# Shaping a nanobody against a FAD-binding protein

The surface this nanobody covers belongs to a FAD-binding domain-containing protein from Micrococcaceae. It includes a leucine-bearing helix, the loop that follows it, and a strand near the N-terminus, which together present hydrophobic side chains among many acidic ones.

Target sequence: MVTPALAETTTTIVIGSGFSGLAVAAELNRQGIDAIVVDSFRPSGPGSPAPNTGGISLDALSERTNILRLLEHYALRHELDIRPGTSPLQLNRLGTDAPTEHQWTVLTADGTLSAHSVVFTRGALNQLRRVLHSVGLSTSHELASVMHSLGLYLVGVGDLVVPTTHEILHQAKRAGASISARMAARNSIAVLIPA

Starting nanobody: QVQLQESGGGLVQAGGSLRLSCAASGSFFILYDFGWYRQAPGKQRELVAVITSRRTNSADSVKGRFTISRDNAKNTVYLQMDSLRPEDTAVYYCNAKRLLSPGESYWGQGTQVTVSS

Structure prediction before any mutation:
């Protein structure tokens, strides 16, 4: 059994370190909400794809490298809390009985992260679907409202193929507003229930 | 890409101190998080300490005794090891992980630390 070496608490865990995840984390930080960004997937399994870039042009590889450099600069400029190489192994719902307790924990190889809210991005959709299924939710047109009441958010997915940067920033702003409102409501309940 | 060279290992008496250095070659040092790992003979490699641009953290077994630090101007990461014990005897490895490319991870060749009773 691996003993967790690190245990940390934050307000929000952002699953996915692509542009959507970085944009969400930056907007949350701007709104005064602490966020930790982790990776969205853990490539595992015996049939892992071969690390072969055959058929990819040098121009395509150069453009991908330039995009990654821009994202790294963005992360540094906004002083984002990113945990490179840290992928979720397990996401559990805890502490739903008390409004002041953290509701979510993310188990990683380096330890456990706990938060009131979790933001999923495009690369974490399978994890989100599993979480929603585990709490008895099915896909429906009112799913977003139910998700937000549980502290779960999705950013970086549009109704069409690919959301624009503006759409992603708008989604991040609304997620932050919802997180803040939910935290304020929980704090009000906690004040009414003395220790 | 980055290359890592550890130095500063050696033989030391229990209760003594050592300072390990990890020199990183390359122009993008600030884009990496660094860690120190150790491996004793017959045991698995274990995390000792990590440092990012914002935080440090250490394994419980060395907390309070070992301190990780970085000097961005010198592209160097340090591990200050105080109150050394014989069970700290191991090969110590420096590791670098790139901020947004988690598969891009680099290891040094290691430096031996031996703590005599």
């Amino acid at each position: 059994m691996v003993t967790p070496a690190l245990a940390e608490t934050t307000t929000t865990i952002v699953i996915g370190s692509g542009f959507s995840g970085l944009a969400v984390a930056a907007e949350l930080n701007r709104q005064g909400i602490d966020a930790i960004v982790v990776d969205s997937f853990r490539p595992s399994g015996p049939g892992s794809p071969a690390p072969n870039t055959g058929g990819i042009s040098l121009d395509a590889l150069s453009e991908r490298t330039n995009i990654l450099r821009l994202l790294e600069h963005y992360a540094l400029r906004h002083e984002l809390d990113i945990r490179p190489g840290t992928s979720p192994l397990q996401l559990n719902r805890l502490g739903t009985d008390a409004p002041t307790e953290h509701q979510w924990t993310v188990l990683t190889a380096d330890g456990t992260l706990s938060a009131h809210s979790v933001v999923f991005t495009r690369g974490a959709l399978n994890q989100l679907r599993r979480v929603l299924h585990s709490v008895g939710l099915s896909t429906s047109h009112e799913l977003a409202s139910v998700m937000h009441s549980l502290g779960l958010y999705l950013v970086g997915v549009g109704d069409l193929v690919v959301p624009t940067t503006h759409e992603i920033l708008h989604q991040a702003k609304r997620a932050g507003a919802s997180i803040s409102a939910r935290m304020a409501a929980r704090n009000s309940i906690a004040v009414l229930i003395p220790a | 890409q980055v290359q890592l060279q550890e130095s500063g290992g050696g033989l030391v008496q229990a209760g003594g101190s050592l300072r390990l250095s990890c020199a990183a070659s390359g122009s993008f040092f600030i884009l990496y998080d660094f860690g120190w790992y150790r491996q004793a003979p017959g045991k698995q490699r274990e995390l000792v300490a990590v440092i990012t641009s914002r935080r440090t953290n250490s394994a419980d077994s060395v907390k309070g005794r070992f301190t990780i630090s970085r000097d961005n101007a010198k592209n160097t990461v340090y591990l200050q090891m105080d109150s050394l014990r014989p069970e700290d005897t191991a090969v110590y490895y420096c590791n670098a992980k790139r901020l947004l490319s988690p598969g891009e991870s680099y290891w040094g060749q290691g430096t031996q630390v031996t703590v005599s009773s």

Numbering is sequential along each chain and follows no antibody scheme. All structures and outcomes here are computed, with nothing measured in a laboratory.

At the start, the binder's CDR1 lies against target residues E72 and L76 on the helix. CDR2 meets the target's L6, E8, E79 and D81, while CDR3 reaches a hydrophobic patch around target residues L22, L71 and I82. Each mutant is made from the best design so far and compared with it.

## Mutant 1: N57F

Binder N57, in CDR2, rests against L6 on the target's strand. Replacing it with phenylalanine is predicted to be damaging, so the starting design stays.

The model cannot place this mutant reliably, leaving its contacts unknown. An aromatic ring can pair well with leucine, but it may be too bulky here.

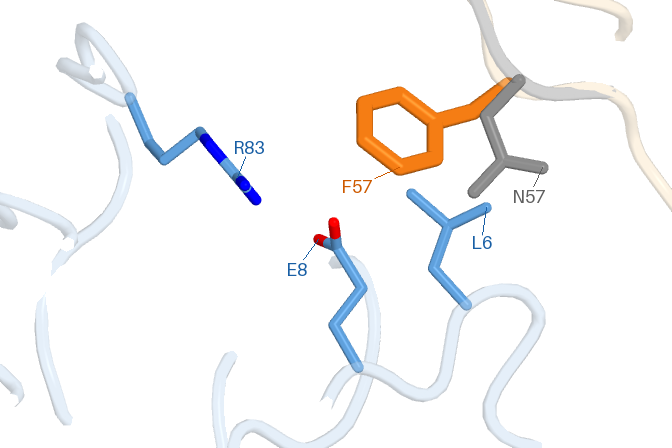
N57F is laid onto the earlier design's pose, with the old side chain gray, the new one orange, and target residues L6, E8 and R83 blue. In every panel, a dashed line is a polar contact in that particular model; the text follows the consensus of the predictions, so the two can differ.

## Mutant 2: L99V

In CDR3, binder L99 touches the target's I82. With valine in its place, predicted binding is reduced, and the replacement is dropped.

No dependable complex emerges. Valine is one carbon smaller than leucine and may fall short of the target surface.

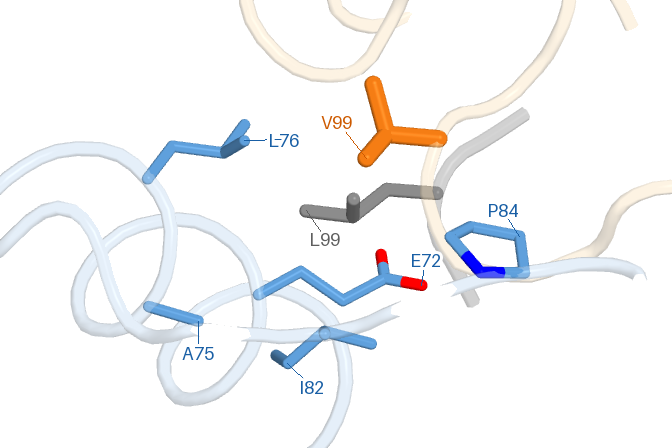
L99V is shown with target residues E72, A75, L76, I82 and P84.

## Mutant 3: N57S

This replacement puts serine at binder position 57, where asparagine contacts target L6. Predicted binding is greatly improved, and the mutant becomes the best design so far.

S57 sits against target E8. Elsewhere in CDR2, T52 gains a hydrogen bond to target D81 and contact with target R83, while R55 gains a hydrogen bond to the backbone of target T9. Taken with the phenylalanine result, this suggests that a small side chain lets the whole loop settle more closely.

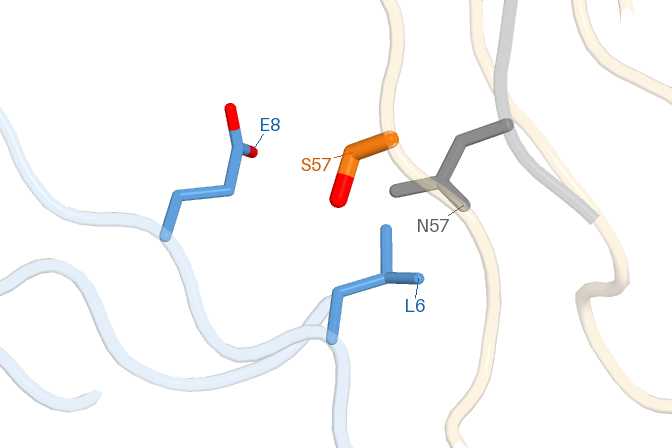
N57S appears beside target residues L6 and E8.

## Mutant 4: K97I

Binder K97, at the start of CDR3, lies against P84 in the target's loop. An isoleucine here makes the nanobody far less likely to bind, by the model, so lysine is kept.

The mutant's placement is uncertain. Lysine offers a flexible hydrocarbon stem and a positive tip, a combination that may suit this largely acidic surface better than a branched, uncharged group.

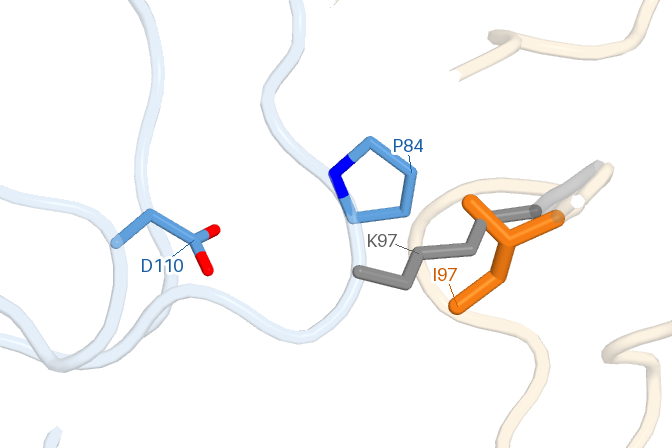
K97I is overlaid on the earlier design's pose near target residues P84 and D110.

## Mutant 5: L31K

L31 of the binder's CDR1 contacts E72 and L76 on the target helix. Exchanging it for lysine is predicted to be severely damaging, and L31 remains.

The model finds no trustworthy arrangement. Although lysine could in principle pair with target E72, the hydrophobic contact with L76 is probably worth more.

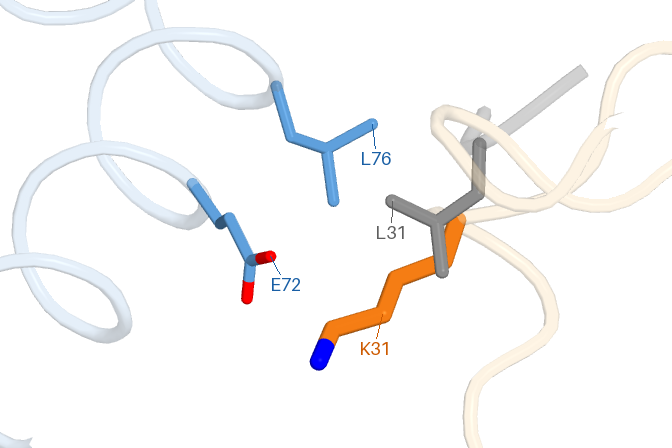
L31K is drawn with target residues E72 and L76.

## Mutant 6: L99Y

In the best design so far, binder L99 only grazes target residues L76, I82 and P84. Tyrosine at this position sharply reduces predicted binding and is not carried forward.

Its contacts cannot be assigned with confidence. Loose contact need not mean spare room: the ring may be too large for a space that valine underfills.

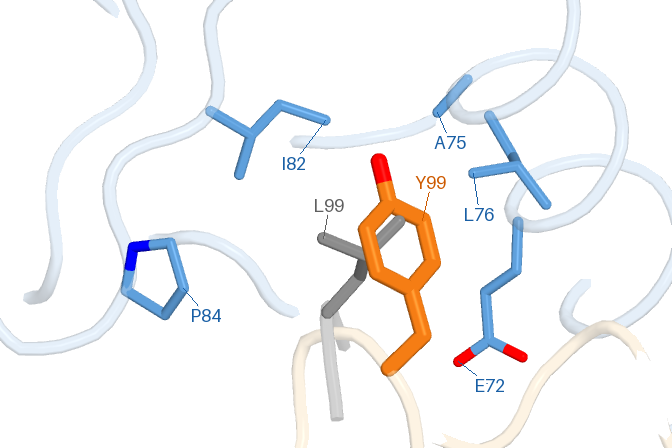
L99Y is shown among target residues E72, A75, L76, I82 and P84.

## Mutant 7: T52D

Binder T52, in CDR2, hydrogen-bonds to target D81 and leans on target R83. By the model, the aspartate mutant is much less likely to bind, so threonine stays.

There is no reliable structure to inspect. A plausible cause is that aspartate removes a hydrogen-bond donor and sets a negative charge beside target D81, outweighing any attraction to R83.

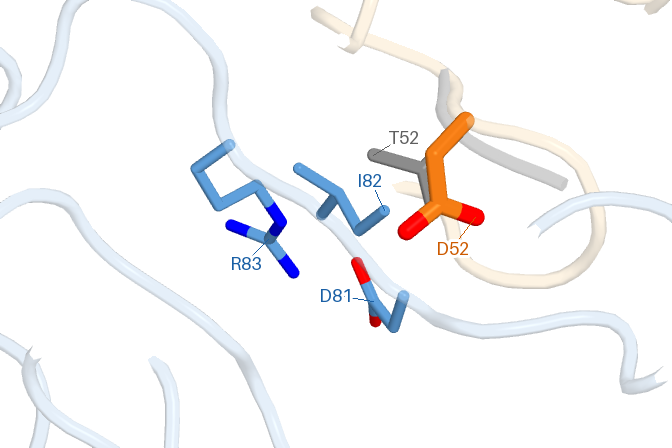
T52D is placed on the earlier design's pose beside target residues D81, I82 and R83.

## Mutant 8: L99I

Binder L99, still in glancing contact with target L76, I82 and P84, is changed to its isomer isoleucine. The replacement is predicted to be advantageous and joins N57S in the best design so far.

I99 rests against target E72. Isoleucine keeps leucine's volume but branches nearer the backbone. Since the smaller valine and larger tyrosine both fare poorly, the gain probably comes from adjusting shape at a constant size.

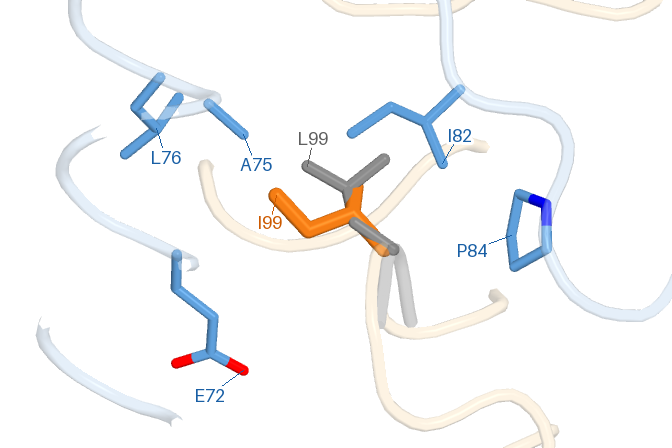
L99I is pictured with target residues E72, A75, L76, I82 and P84.

## Mutant 9: S58W

S58, at the end of the binder's CDR2, just brushes target L6. Predicted binding is reduced when it becomes tryptophan, and serine is retained.

W58 makes the same marginal contact with target L6, so the large ring adds little packing. The contacts do not explain the decline.

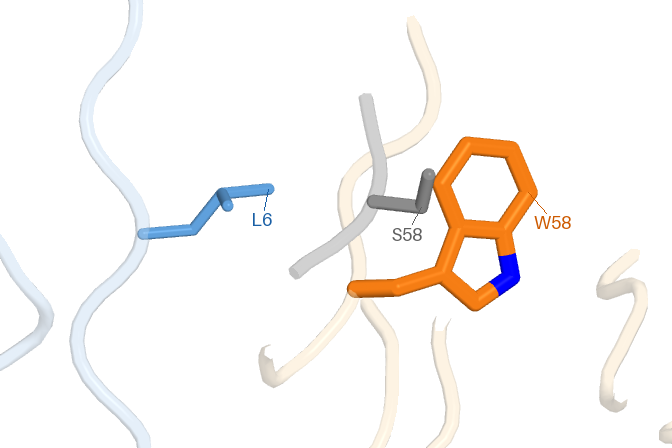
S58W is shown next to target residue L6.

## Mutant 10: I99V and L100V

Neighbouring CDR3 residues both become valine. Binder I99 touches target E72, while binder L100 nestles among target L22, L68, L71, E72 and I82. Together the replacements are predicted to be highly damaging, and neither is kept.

The model gives no convincing complex. Shortening both side chains may withdraw CDR3 from the hydrophobic patch. Valine at 99 is already unfavorable in mutant 2, however, and the share due to L100V cannot be separated.

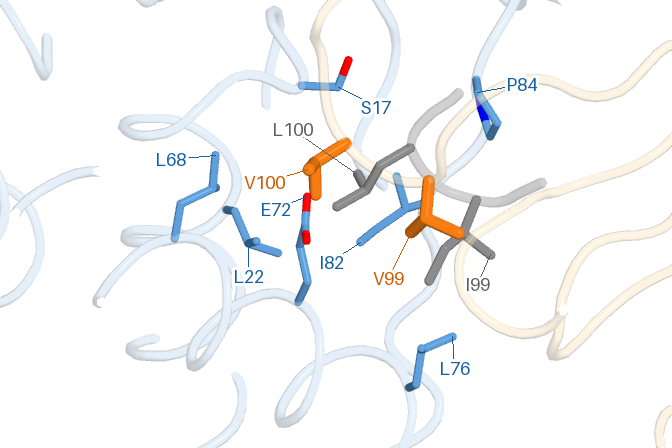
I99V and L100V are drawn with target residues S17, L22, L68, E72, L76, I82 and P84.

## Mutant 11: R54H

Binder R54, in CDR2, now forms a salt bridge with target D34 and lies against target D81. Histidine leaves the design far less likely to bind, by the model, so arginine stays.

Where this mutant would sit is unclear. Histidine is shorter and mostly uncharged at neutral pH, which likely makes it a poor partner for these aspartates.

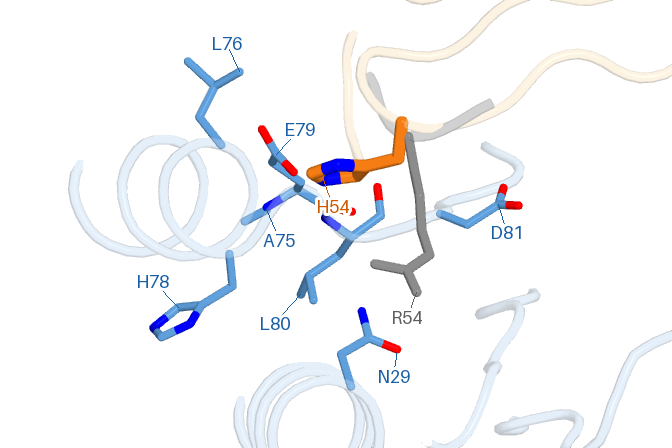
R54H is superimposed on the earlier design's pose, with target residues including N29, E79, L80 and D81.

## Mutant 12: I30Y

In CDR1, binder I30 touches L76 of the target helix. Tyrosine is predicted to be tolerated, with binding about unchanged, and the best design so far keeps isoleucine.

Y30 also rests on target L76. Either side chain seems able to supply the nonpolar surface for this contact, with no evident benefit from extra size.

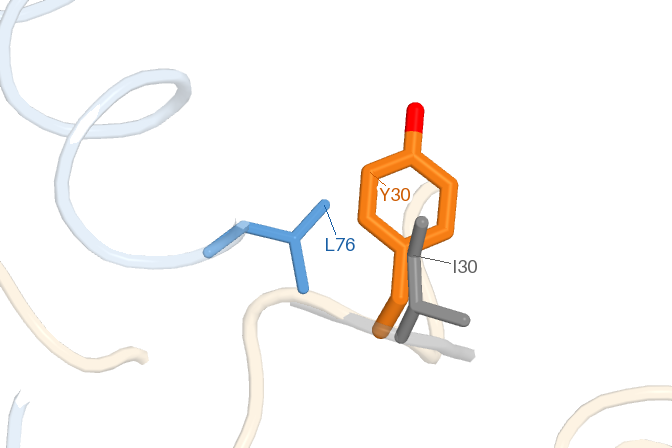
I30Y appears alongside target residue L76.

## Mutant 13: R55K

Binder R55, in CDR2, forms salt bridges with target D34 and D81 and lies against target I36, although the target's positive R83 is close by. Replacing it with lysine greatly reduces predicted binding, and R55 is retained.

The model yields no dependable contacts for K55. Because lysine preserves the charge, the result suggests a need for arginine's reach and its broad guanidinium group, which can span neighbouring carboxylates.

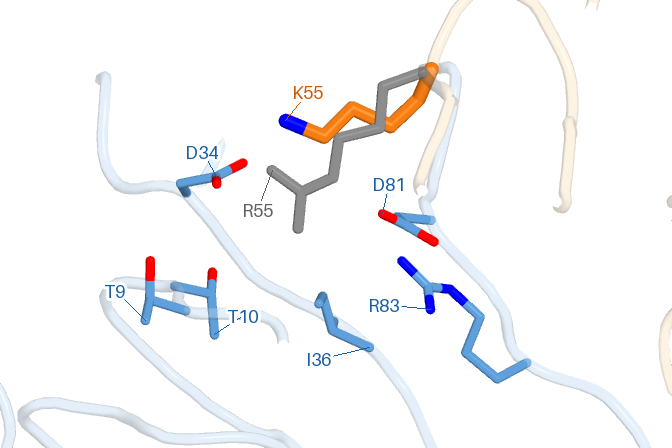
R55K is laid onto the earlier design's pose with target residues T9, T10, D34, I36, D81 and R83.

## Mutant 14: T52S

Binder T52 contacts target R83 in the best design so far, and serine removes its methyl group. The change is predicted to be damaging and is set aside.

S52 has no consistent contact with the target. Binder R54 gains contact with target E79, but framework residue L47 parts from target D110, and binder S53 loses its hydrogen bond to the backbone of target L80. Threonine's compact, neutral, branched shape may position CDR2 in a way that neither serine nor aspartate can.

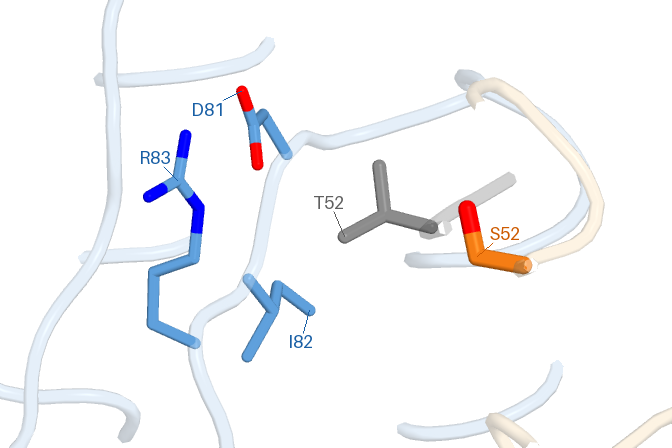
T52S is shown with target residues D81, I82 and R83.

## Mutant 15: S53P and S105N

Binder S53, in CDR2, hydrogen-bonds to the backbone of target L80 and becomes proline. Binder S105, in CDR3, makes no lasting target contact and becomes asparagine. Predicted binding is improved, and both replacements enter the best design so far.

P53 only skims target L80, and N105 still has no regular partner. Binder T52 gains packing against target D81 and binder K97 gains a salt bridge with target D110, while binder P102 loses contact with target P84. Proline may stiffen CDR2 in a useful shape, but neither replacement is tested alone, so the credit belongs to the pair.

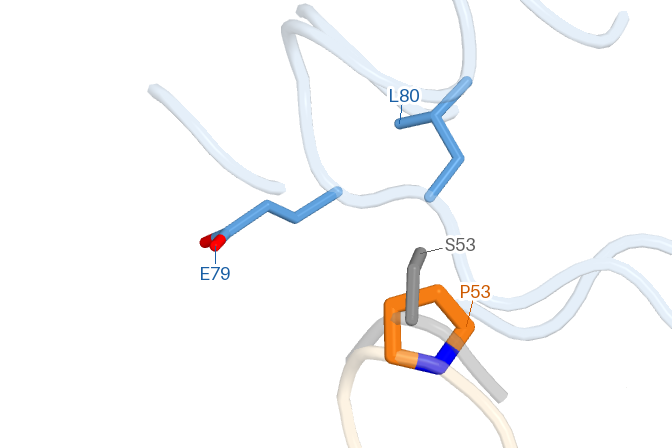
S53P is drawn beside target residues E79 and L80.

## Mutant 16: R98N

Binder R98, in CDR3, makes a salt bridge with E72 on the target helix. Asparagine here is predicted to be strongly damaging, so arginine remains.

The mutant cannot be positioned with confidence. A short, neutral amide cannot reproduce the ion pair, which probably helps hold CDR3 against the helix.

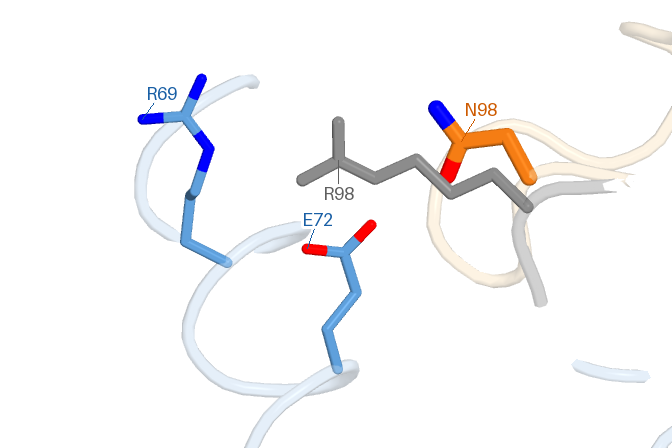
R98N is overlaid on the earlier design's pose near target residues R69 and E72.

## The resulting design

The best design overall is mutant 15, which carries S53P, N57S, L99I and S105N. By the model, it is far more likely to bind than the starting nanobody, though confidence in its predicted interface is moderate.

Final sequence: QVQLQESGGGLVQAGGSLRLSCAASGSFFILYDFGWYRQAPGKQRELVAVITPRRTSSADSVKGRFTISRDNAKNTVYLQMDSLRPEDTAVYYCNAKRILSPGENYWGQGTQVTVSS

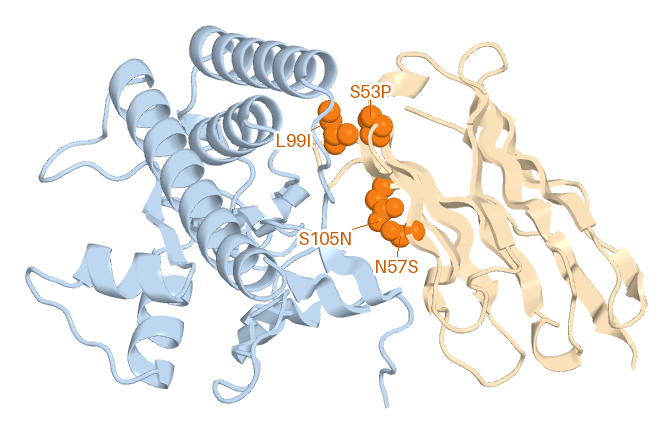
The whole final complex is shown with the target pale blue, the binder pale orange, and side chains that differ from the start as orange spheres.

## What this target wants from a binder

At the target's acidic residues, the predictions favor long, positive side chains. Binder R55 pairs with target E8, D34 and D81, and binder R54 lies along target E79 to D81. In CDR3, K97 pairs with target D110 and R98 with target E72.

Around the helix, they favor hydrophobic packing. Binder L100 occupies the patch formed by target L22, L71 and I82, while binder L31 and either isoleucine or tyrosine at position 30 cover target L76. Isoleucine is the best residue tried at binder position 99. In CDR2, the preferred residues are threonine at 52, beside target D81 and R83, and a small serine at 57, against the strand. Binder P53 and N105 are supported only as a pair.

The predictions argue against aromatic bulk at binder positions 57, 58 and 99, lysine at 31, aspartate or serine at 52, and valine at 99, alone or with valine at 100. They also disfavor giving up the positive charges at 54, 97 and 98, and at 55 even lysine is a poor substitute for arginine.